User: What are we starting from, and how does it sit?

Advisor: The target is an HhH-GPD domain-containing protein from Bacteroidales, possibly just one domain of it.

Target sequence: MREVMVQYLQHRLLKWFDENHRIFPWREDQATKYQQIVSEILLQRTKAETVAKYYDTFFSKFPDWNALANASLEELEEIMKPLGLYHHRARRLYKLGEDIRRRGGRIPGDENELRDSGFIGLYVTNAFELFILKNRKPLLDVNMSRLLKRYFKPGDFIDVRHDKEIQELANDIIEVRRCKELNWAILDYAALVCKVRNPLCGKCVLNKYCRYYELFQGDVTEKPE

Starting minibinder: MMSEEKFEERMKSYAESDGMSTEEAKRELKEAVRDGVGDDPMEDLMYYAPGYTVEELKEIFSQ

In silico complex, binder last:
């Protein structure tokens, strides 16, 4: 049953993605590796449309790793203020810039170097592996976790770092040739259809096997988060 | 309405998933509620702190 559910999700979401994906500057061919990775840091706890709005402002001021390494903490905090959660993320960016400077401006070239680097946290390291090292890793955040939990096993609040089941499930699901696109498909679907509030289950392409839809269709007052 | 215990649990989990302290996460959320985030503050705040409405967050922080 799980294998059937996984293959159904993969097929339906990749088909949906080909016609319905969101367009973002960090997903375009001209985005530098620097722009790709820093965008993933900005995307933590900030919706993608808001990051897209401030994309040009950020990267005009800090166009590369050297510019980031020379930034003061105060400059980083000020430019990130509209994105929220900026004290913590500005400190992370500041420390990351220092790490890159100490490495002579070179980003990690493999998993061992990544492990010893200033790129920390489950989401950011997975994004680095996916986009830079070309390894199949899930962009597993609360949004992807919400969709996957609803589809496979609805339950209480999700803490992705302490939920080994969701981590294993995400790894299994994205193990496909179109890994990057499937990651984006799941995130886009979570944003546009499988929303936090008032999910659009009636038109969801996954509702045939979706456990949430089976249990909670027509009654959203007691739904798990 | 969410209990104080459930709010604390969620803030602790959010903070741990982003590698920060619970108090830091609460402070940043409080600032986001006070100042707004992005062009669509209601939707942006719900994305920033999923599982809460803006009104719930304002009530929690207004004391």

This 63-residue binder has no well-defined position on the target. All structures and binding effects here are computed, not measured. Each design adds mutations to the best binder so far, the incumbent.

User: The first design changes binder Glu28 to Ile in helix 2, Tyr48 to Phe in helix 3 and Tyr52 to Glu in a loop. None has settled contacts. In which direction does this push binding?

Advisor: Downward, by prediction. The binder still finds no definite placement, so contacts cannot explain the drop.

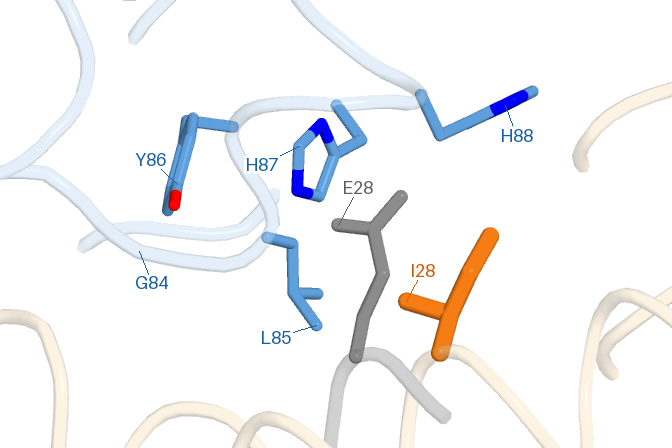
Binder Glu28 to Ile with target Gly84 through His88, showing the old side chain in gray, the new in orange and target residues in blue. Throughout, dashed lines are the polar contacts of just the one model drawn; the text follows the consensus of the predictions, so the two can differ.

User: Next come Ser13 to Met in helix 1, with Val37 to Thr and Pro41 to Leu in helix 3, again without established contacts. Any binding benefit?

Advisor: Yes, a large predicted benefit, and this becomes the incumbent. The binder now docks convincingly: Met13 rests on target Phe157, Thr37 on target Pro82, and Leu41 on target Gly84 and Leu85. Added nonpolar contact probably helps, and removing proline may steady the helix, but the three effects cannot be separated.

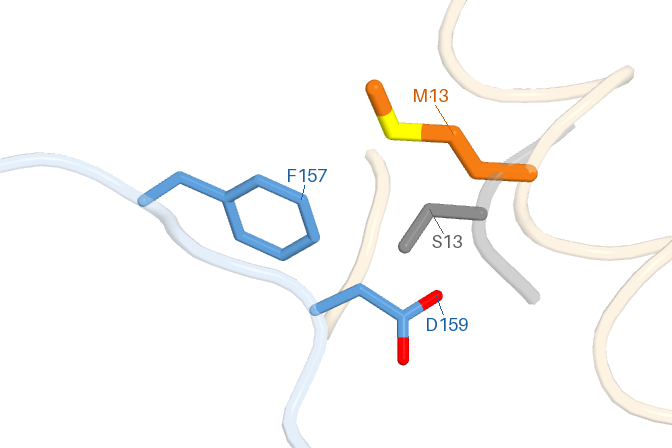
Binder Ser13 to Met with target Phe157 and Asp159.

User: Binder Arg10 lies against target Phe157, Ser17 hydrogen-bonds to target Arg45, and Asp40 to target Thr50 and the Lys47 backbone. Would swapping the incumbent for Arg10 to Ala, Ser17 to Glu and Asp40 to Ser improve our hit?

Advisor: No, a large setback is predicted. Glu17 forms a salt bridge with target Arg45, but Ala10 has no lasting contact and Ser40 loses both hydrogen bonds. Those losses may outweigh the new charge pair.

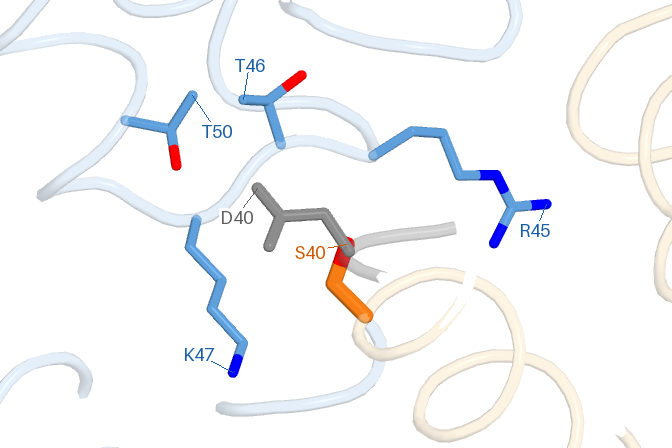
Binder Asp40 to Ser with target Arg45, Thr46, Lys47 and Thr50.

User: Binder Glu16 grazes target Arg161, and Glu43 forms a salt bridge with target Lys47. With Glu16 to Tyr and Glu43 to Gln, would the complex be more or less stable?

Advisor: Much less stable, as modelled. Tyr16 lies against target Arg161 and His162, while Gln43 only brushes Lys47. Removing two acids near positive target residues plausibly costs more than the ring adds.

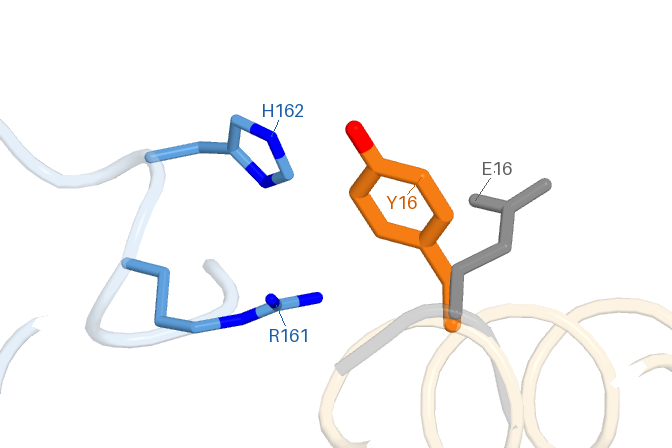
Binder Glu16 to Tyr with target Arg161 and His162.

User: Binder Leu41 covers target Gly84 and Leu85. Which way does Leu41 to Ile push binding?

Advisor: Nowhere; predicted binding stays about level, and the incumbent remains. Ile41 covers the same residues, suggesting that either branched hydrocarbon suits this patch.

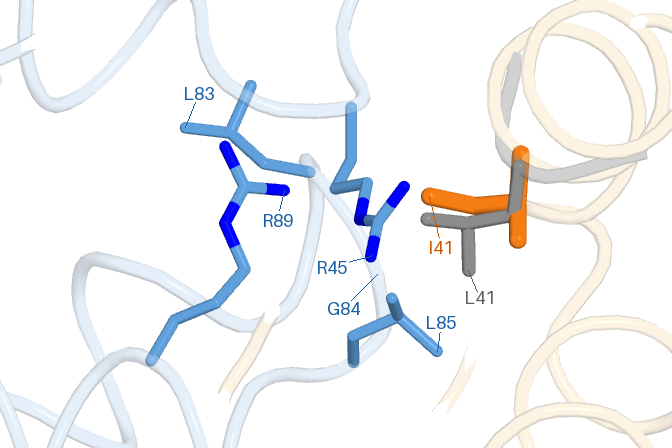
Binder Leu41 to Ile with target Arg45, Leu83, Gly84, Leu85 and Arg89.

User: Met20, in a binder loop, leans on target His88. Any benefit from Met20 to Glu?

Advisor: None; it is a predicted liability. Glu20 still touches His88 and gains a salt bridge with target Arg45. However, binder Glu28 loses its hydrogen bond to the target Tyr86 backbone, and binder Leu29 leaves target Leu85. Methionine may support the neighbouring contacts better.

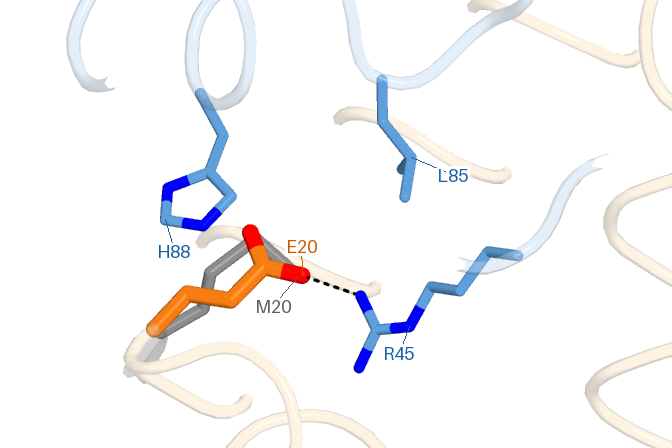
Binder Met20 to Glu with target Arg45, Leu85 and His88.

User: Met46, in binder helix 3, sits against target Val196 and Arg197. Would Met46 to Ala improve on the incumbent?

Advisor: No, the prediction is a setback. Ala46 makes no consistent contact, probably because a methyl group cannot span the gap.

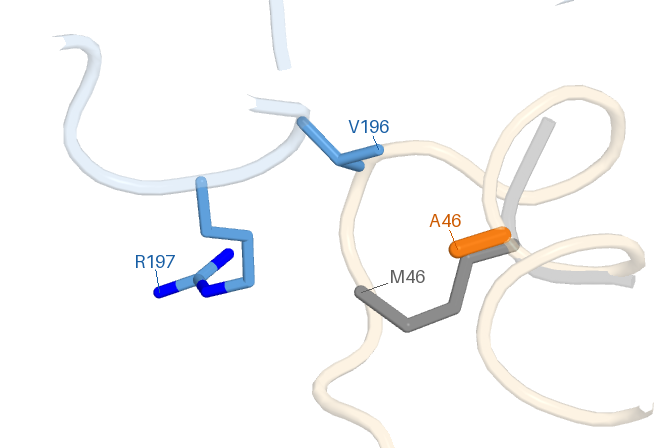
Binder Met46 to Ala with target Val196 and Arg197.

User: Asp18, in binder helix 1, forms salt bridges with target Arg45 and Arg92. Would Asp18 to Asn make the complex more or less stable?

Advisor: Less stable, by prediction. Asn18 hydrogen-bonds to Arg45 and keeps a backbone hydrogen bond to target His88, but both salt bridges go. It likely gives up the charge without adding enough contact to compensate.

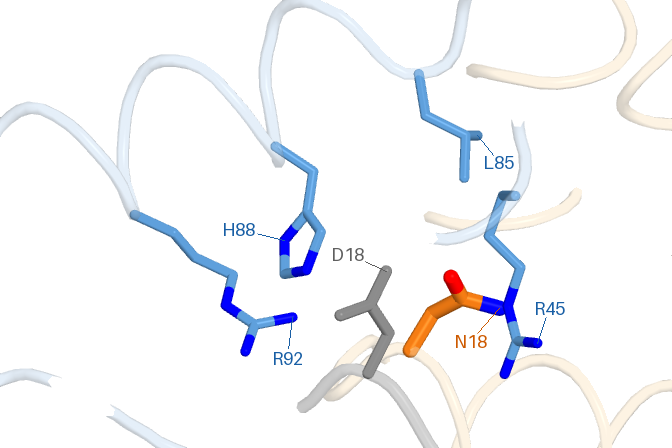
Binder Asp18 to Asn with target Arg45, Leu85, His88 and Arg92.

User: Binder Thr37 rests on target Pro82, and Asp40 bonds to target Lys47 and Thr50. Where do Thr37 to Leu and Asp40 to Leu send binding?

Advisor: Sharply downward, as computed. Leu37 only skims target Lys81, Pro82 and Gly84, and Leu40 skims Thr50 and Pro82. The pair seems to trade hydrogen bonds and a close fit for loose contact.

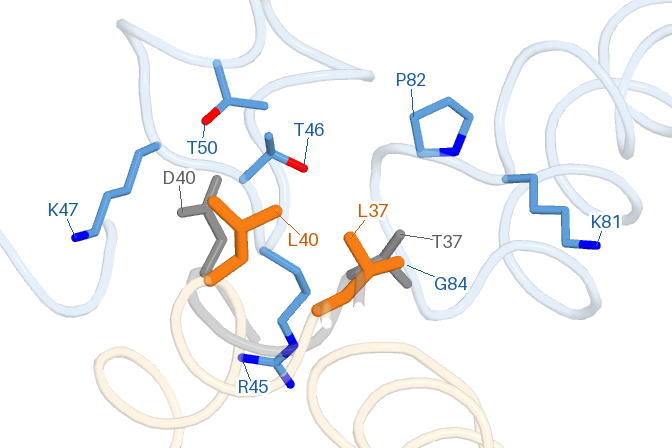
Binder Asp40 to Leu and Thr37 to Leu with target Arg45, Thr46, Lys47, Thr50, Lys81, Pro82 and Gly84.

User: Binder Asp18 pairs with the two target arginines, Glu28 hydrogen-bonds to the backbone of target Tyr86, His87 and His88, and Leu41 covers target Gly84 and Leu85. Any benefit from combining Asp18 to Asn, Glu28 to Gln and Leu41 to Lys?

Advisor: None; it is a severe predicted liability, and the binder no longer has a reliable placement. Asn18 was unfavorable alone. Neutralizing Glu28 and putting charge on a nonpolar patch may compound that.

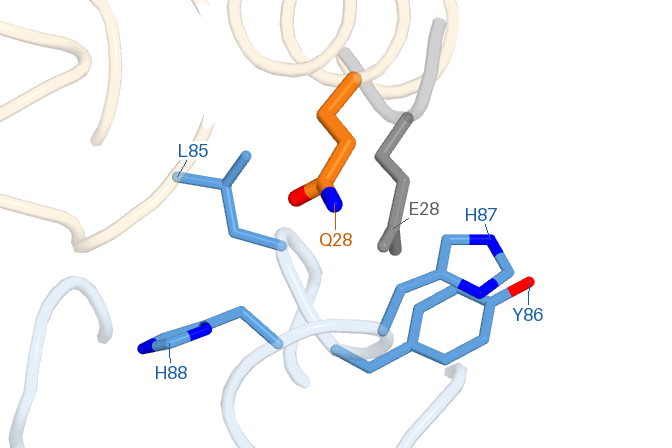
Binder Glu28 to Gln with target Leu85, Tyr86, His87 and His88.

User: Gly19, in a binder loop, just reaches target His88. Would Gly19 to Lys give us a better hit?

Advisor: No, a setback is expected. Lys19 also hardly meets His88, while binder Asp18 fits less closely against target Arg45 and His88. The loop may need glycine's flexibility, or lysine may be unwelcome near the target's arginines.

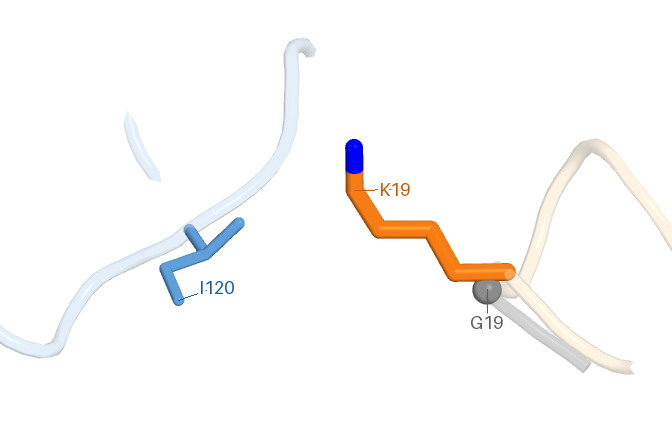
Binder Gly19 to Lys with target Ile120.

User: Binder Glu16 has just its glancing contact with target Arg161. Is the complex more or less stable with Glu16 to Ile alone?

Advisor: Far less stable, as modelled. Ile16 holds no contact, and binder Glu28 loses a hydrogen bond to the target His87 backbone. The old contact hardly explains so large a drop, though longer-range attraction to Arg161 may matter.

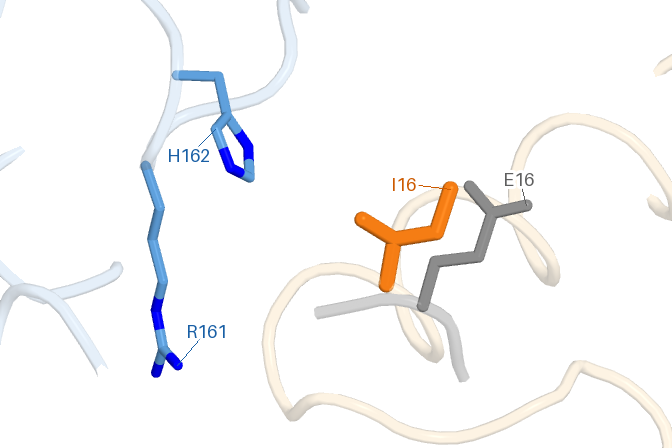
Binder Glu16 to Ile with target Arg161 and His162.

User: Asp35, in binder helix 2, brushes target Lys81 and Tyr86. In which direction does Asp35 to Leu push binding?

Advisor: Upward, by prediction, making this the incumbent. Leu35 settles against Lys81, plausibly along its hydrocarbon stem. The aspartate had no salt bridge to give up.

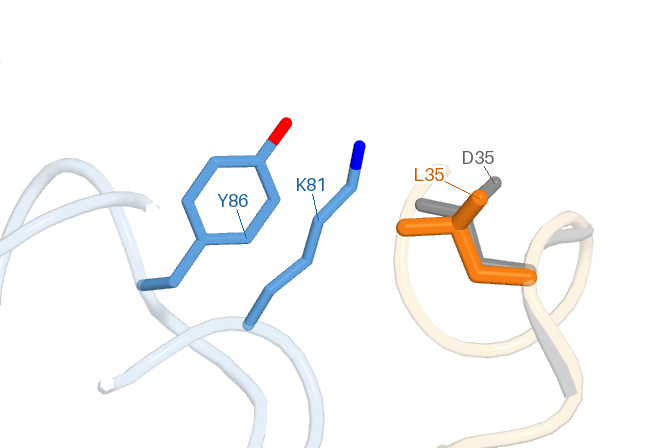
Binder Asp35 to Leu with target Lys81 and Tyr86.

User: Binder Asp40 still bonds to target Lys47 and Thr50, and Leu41 still covers target Gly84 and Leu85. Any benefit from Asp40 to Trp with Leu41 to Glu?

Advisor: None; the predicted penalty is large, and the docking becomes uncertain. A bulky ring at a polar site and a charge at a nonpolar one could each be responsible.

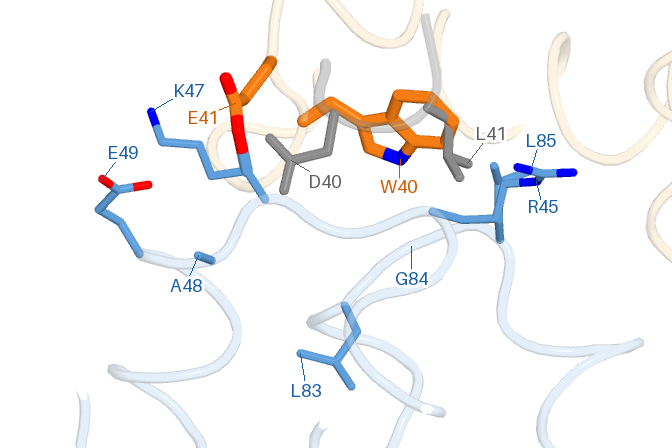
Binder Asp40 to Trp and Leu41 to Glu with target Arg45, Lys47, Ala48, Glu49, Leu83, Gly84 and Leu85.

User: Binder Asp18 has salt bridges with target Arg45 and Arg92, and Asp44, in helix 3, has another with Arg45. Would Asp18 to Tyr with Asp44 to Ser improve on the incumbent?

Advisor: Yes, a large predicted improvement, and it takes over as incumbent. Tyr18 nestles among target Gln44, Arg45, Leu85, His88 and Arg92, with backbone hydrogen bonds to the last two. Ser44 stays against Arg45, and binder Met20 and Leu29 now meet target Leu85. Broad aromatic contact may more than repay the lost salt bridges, though the two mutations share the credit.

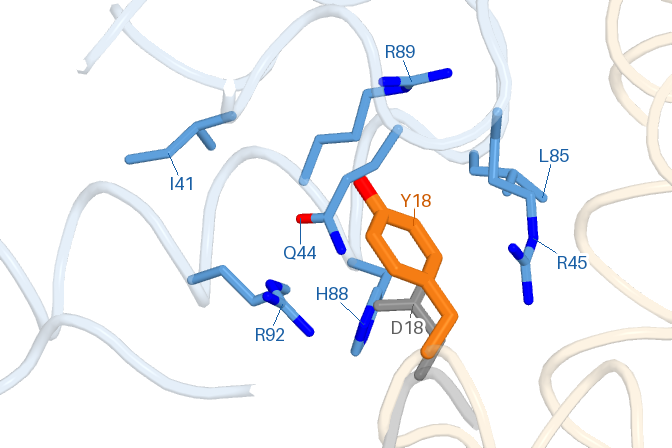
Binder Asp18 to Tyr with target Ile41, Gln44, Arg45, Leu85, His88, Arg89 and Arg92.

User: Binder Tyr14 lies on target Arg45, Glu28 grips the target backbone from Tyr86 to His88, and Ala32 grazes target Gly84. Would Tyr14 to Arg, Glu28 to Asp and Ala32 to Glu make the complex more or less stable?

Advisor: Much less stable, as computed, and the binder docks differently. Arg14 sits near the like charge of target Arg45, Asp28 pairs with that arginine, and Glu32 meets target Leu85. Repulsion and the shorter reach at position 28 may both contribute.

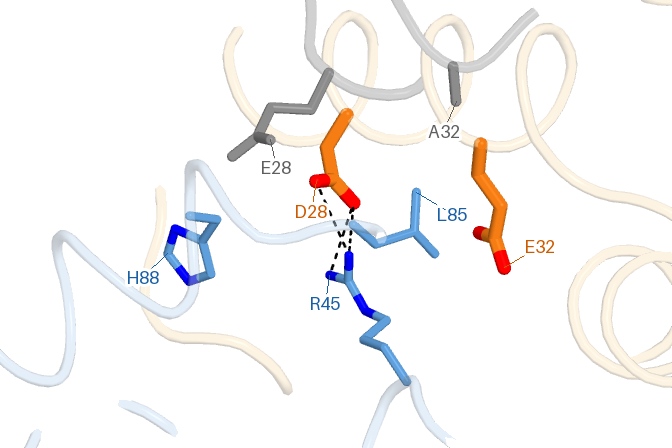
Binder Glu28 to Asp and Ala32 to Glu with target Arg45, Leu85 and His88, the old binder laid onto the new pose.

User: Binder Tyr18 contacts target Gln44, Arg45, Leu85, His88 and Arg92. Which way does Tyr18 to Leu push binding?

Advisor: Steeply downward, by prediction. Leu18 keeps the backbone hydrogen bonds but nestles against only Arg45 and Leu85. This suggests that tyrosine's broad ring matters beyond simply being hydrophobic.

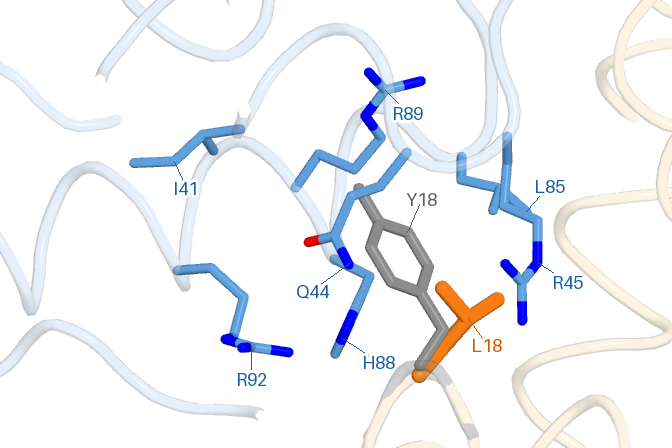
Binder Tyr18 to Leu with target Ile41, Gln44, Arg45, Leu85, His88, Arg89 and Arg92.

User: Which design is best overall?

Advisor: The one carrying Ser13 to Met, Asp18 to Tyr, Asp35 to Leu, Val37 to Thr, Pro41 to Leu and Asp44 to Ser. It has a well-defined modelled interface and is predicted to bind far better than the start.

Final sequence: MMSEEKFEERMKMYAESYGMSTEEAKRELKEAVRLGTGDDLMESLMYYAPGYTVEELKEIFSQ

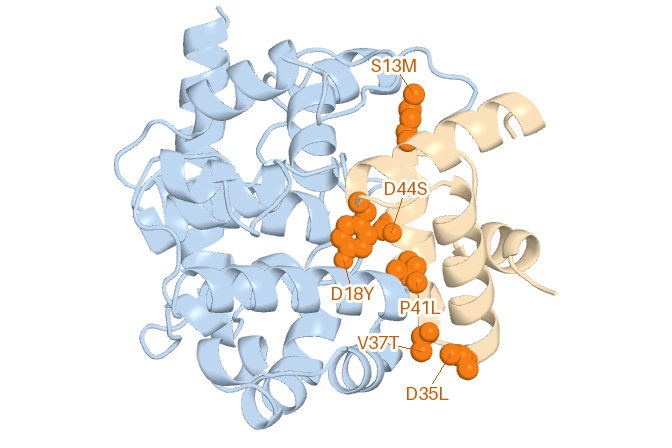
The whole final complex, with the target pale blue, the binder pale orange and side chains that differ from the start as orange spheres.

User: So what does this target want from a binder?

Advisor: The predictions favor tyrosine at binder position 18, among target Arg45, His88 and Arg92. They favor nonpolar side chains too: leucine or isoleucine at 41 over target Gly84 and Leu85, leucine at 35, and methionines at 20 and 46, the latter reaching target Val196. Binder Arg10, Met13, Tyr47 and Tyr48 gather around target Phe157, though their individual contributions are untested.

They also favor keeping binder Gly19, Glu16 and the acids with specific partners: Glu28 at the target's Tyr86 to His88 backbone, Asp40 at target Lys47 and Thr50, and Glu43 at target Lys47. The evidence for those last three comes only from combined mutations.

They disfavor shortening Tyr18 or Met46 and, less certainly, charge at 41, bulk at 40 or a positive residue facing target Arg45. Designs that add a salt bridge to that arginine while giving up other contacts are predicted to bind worse.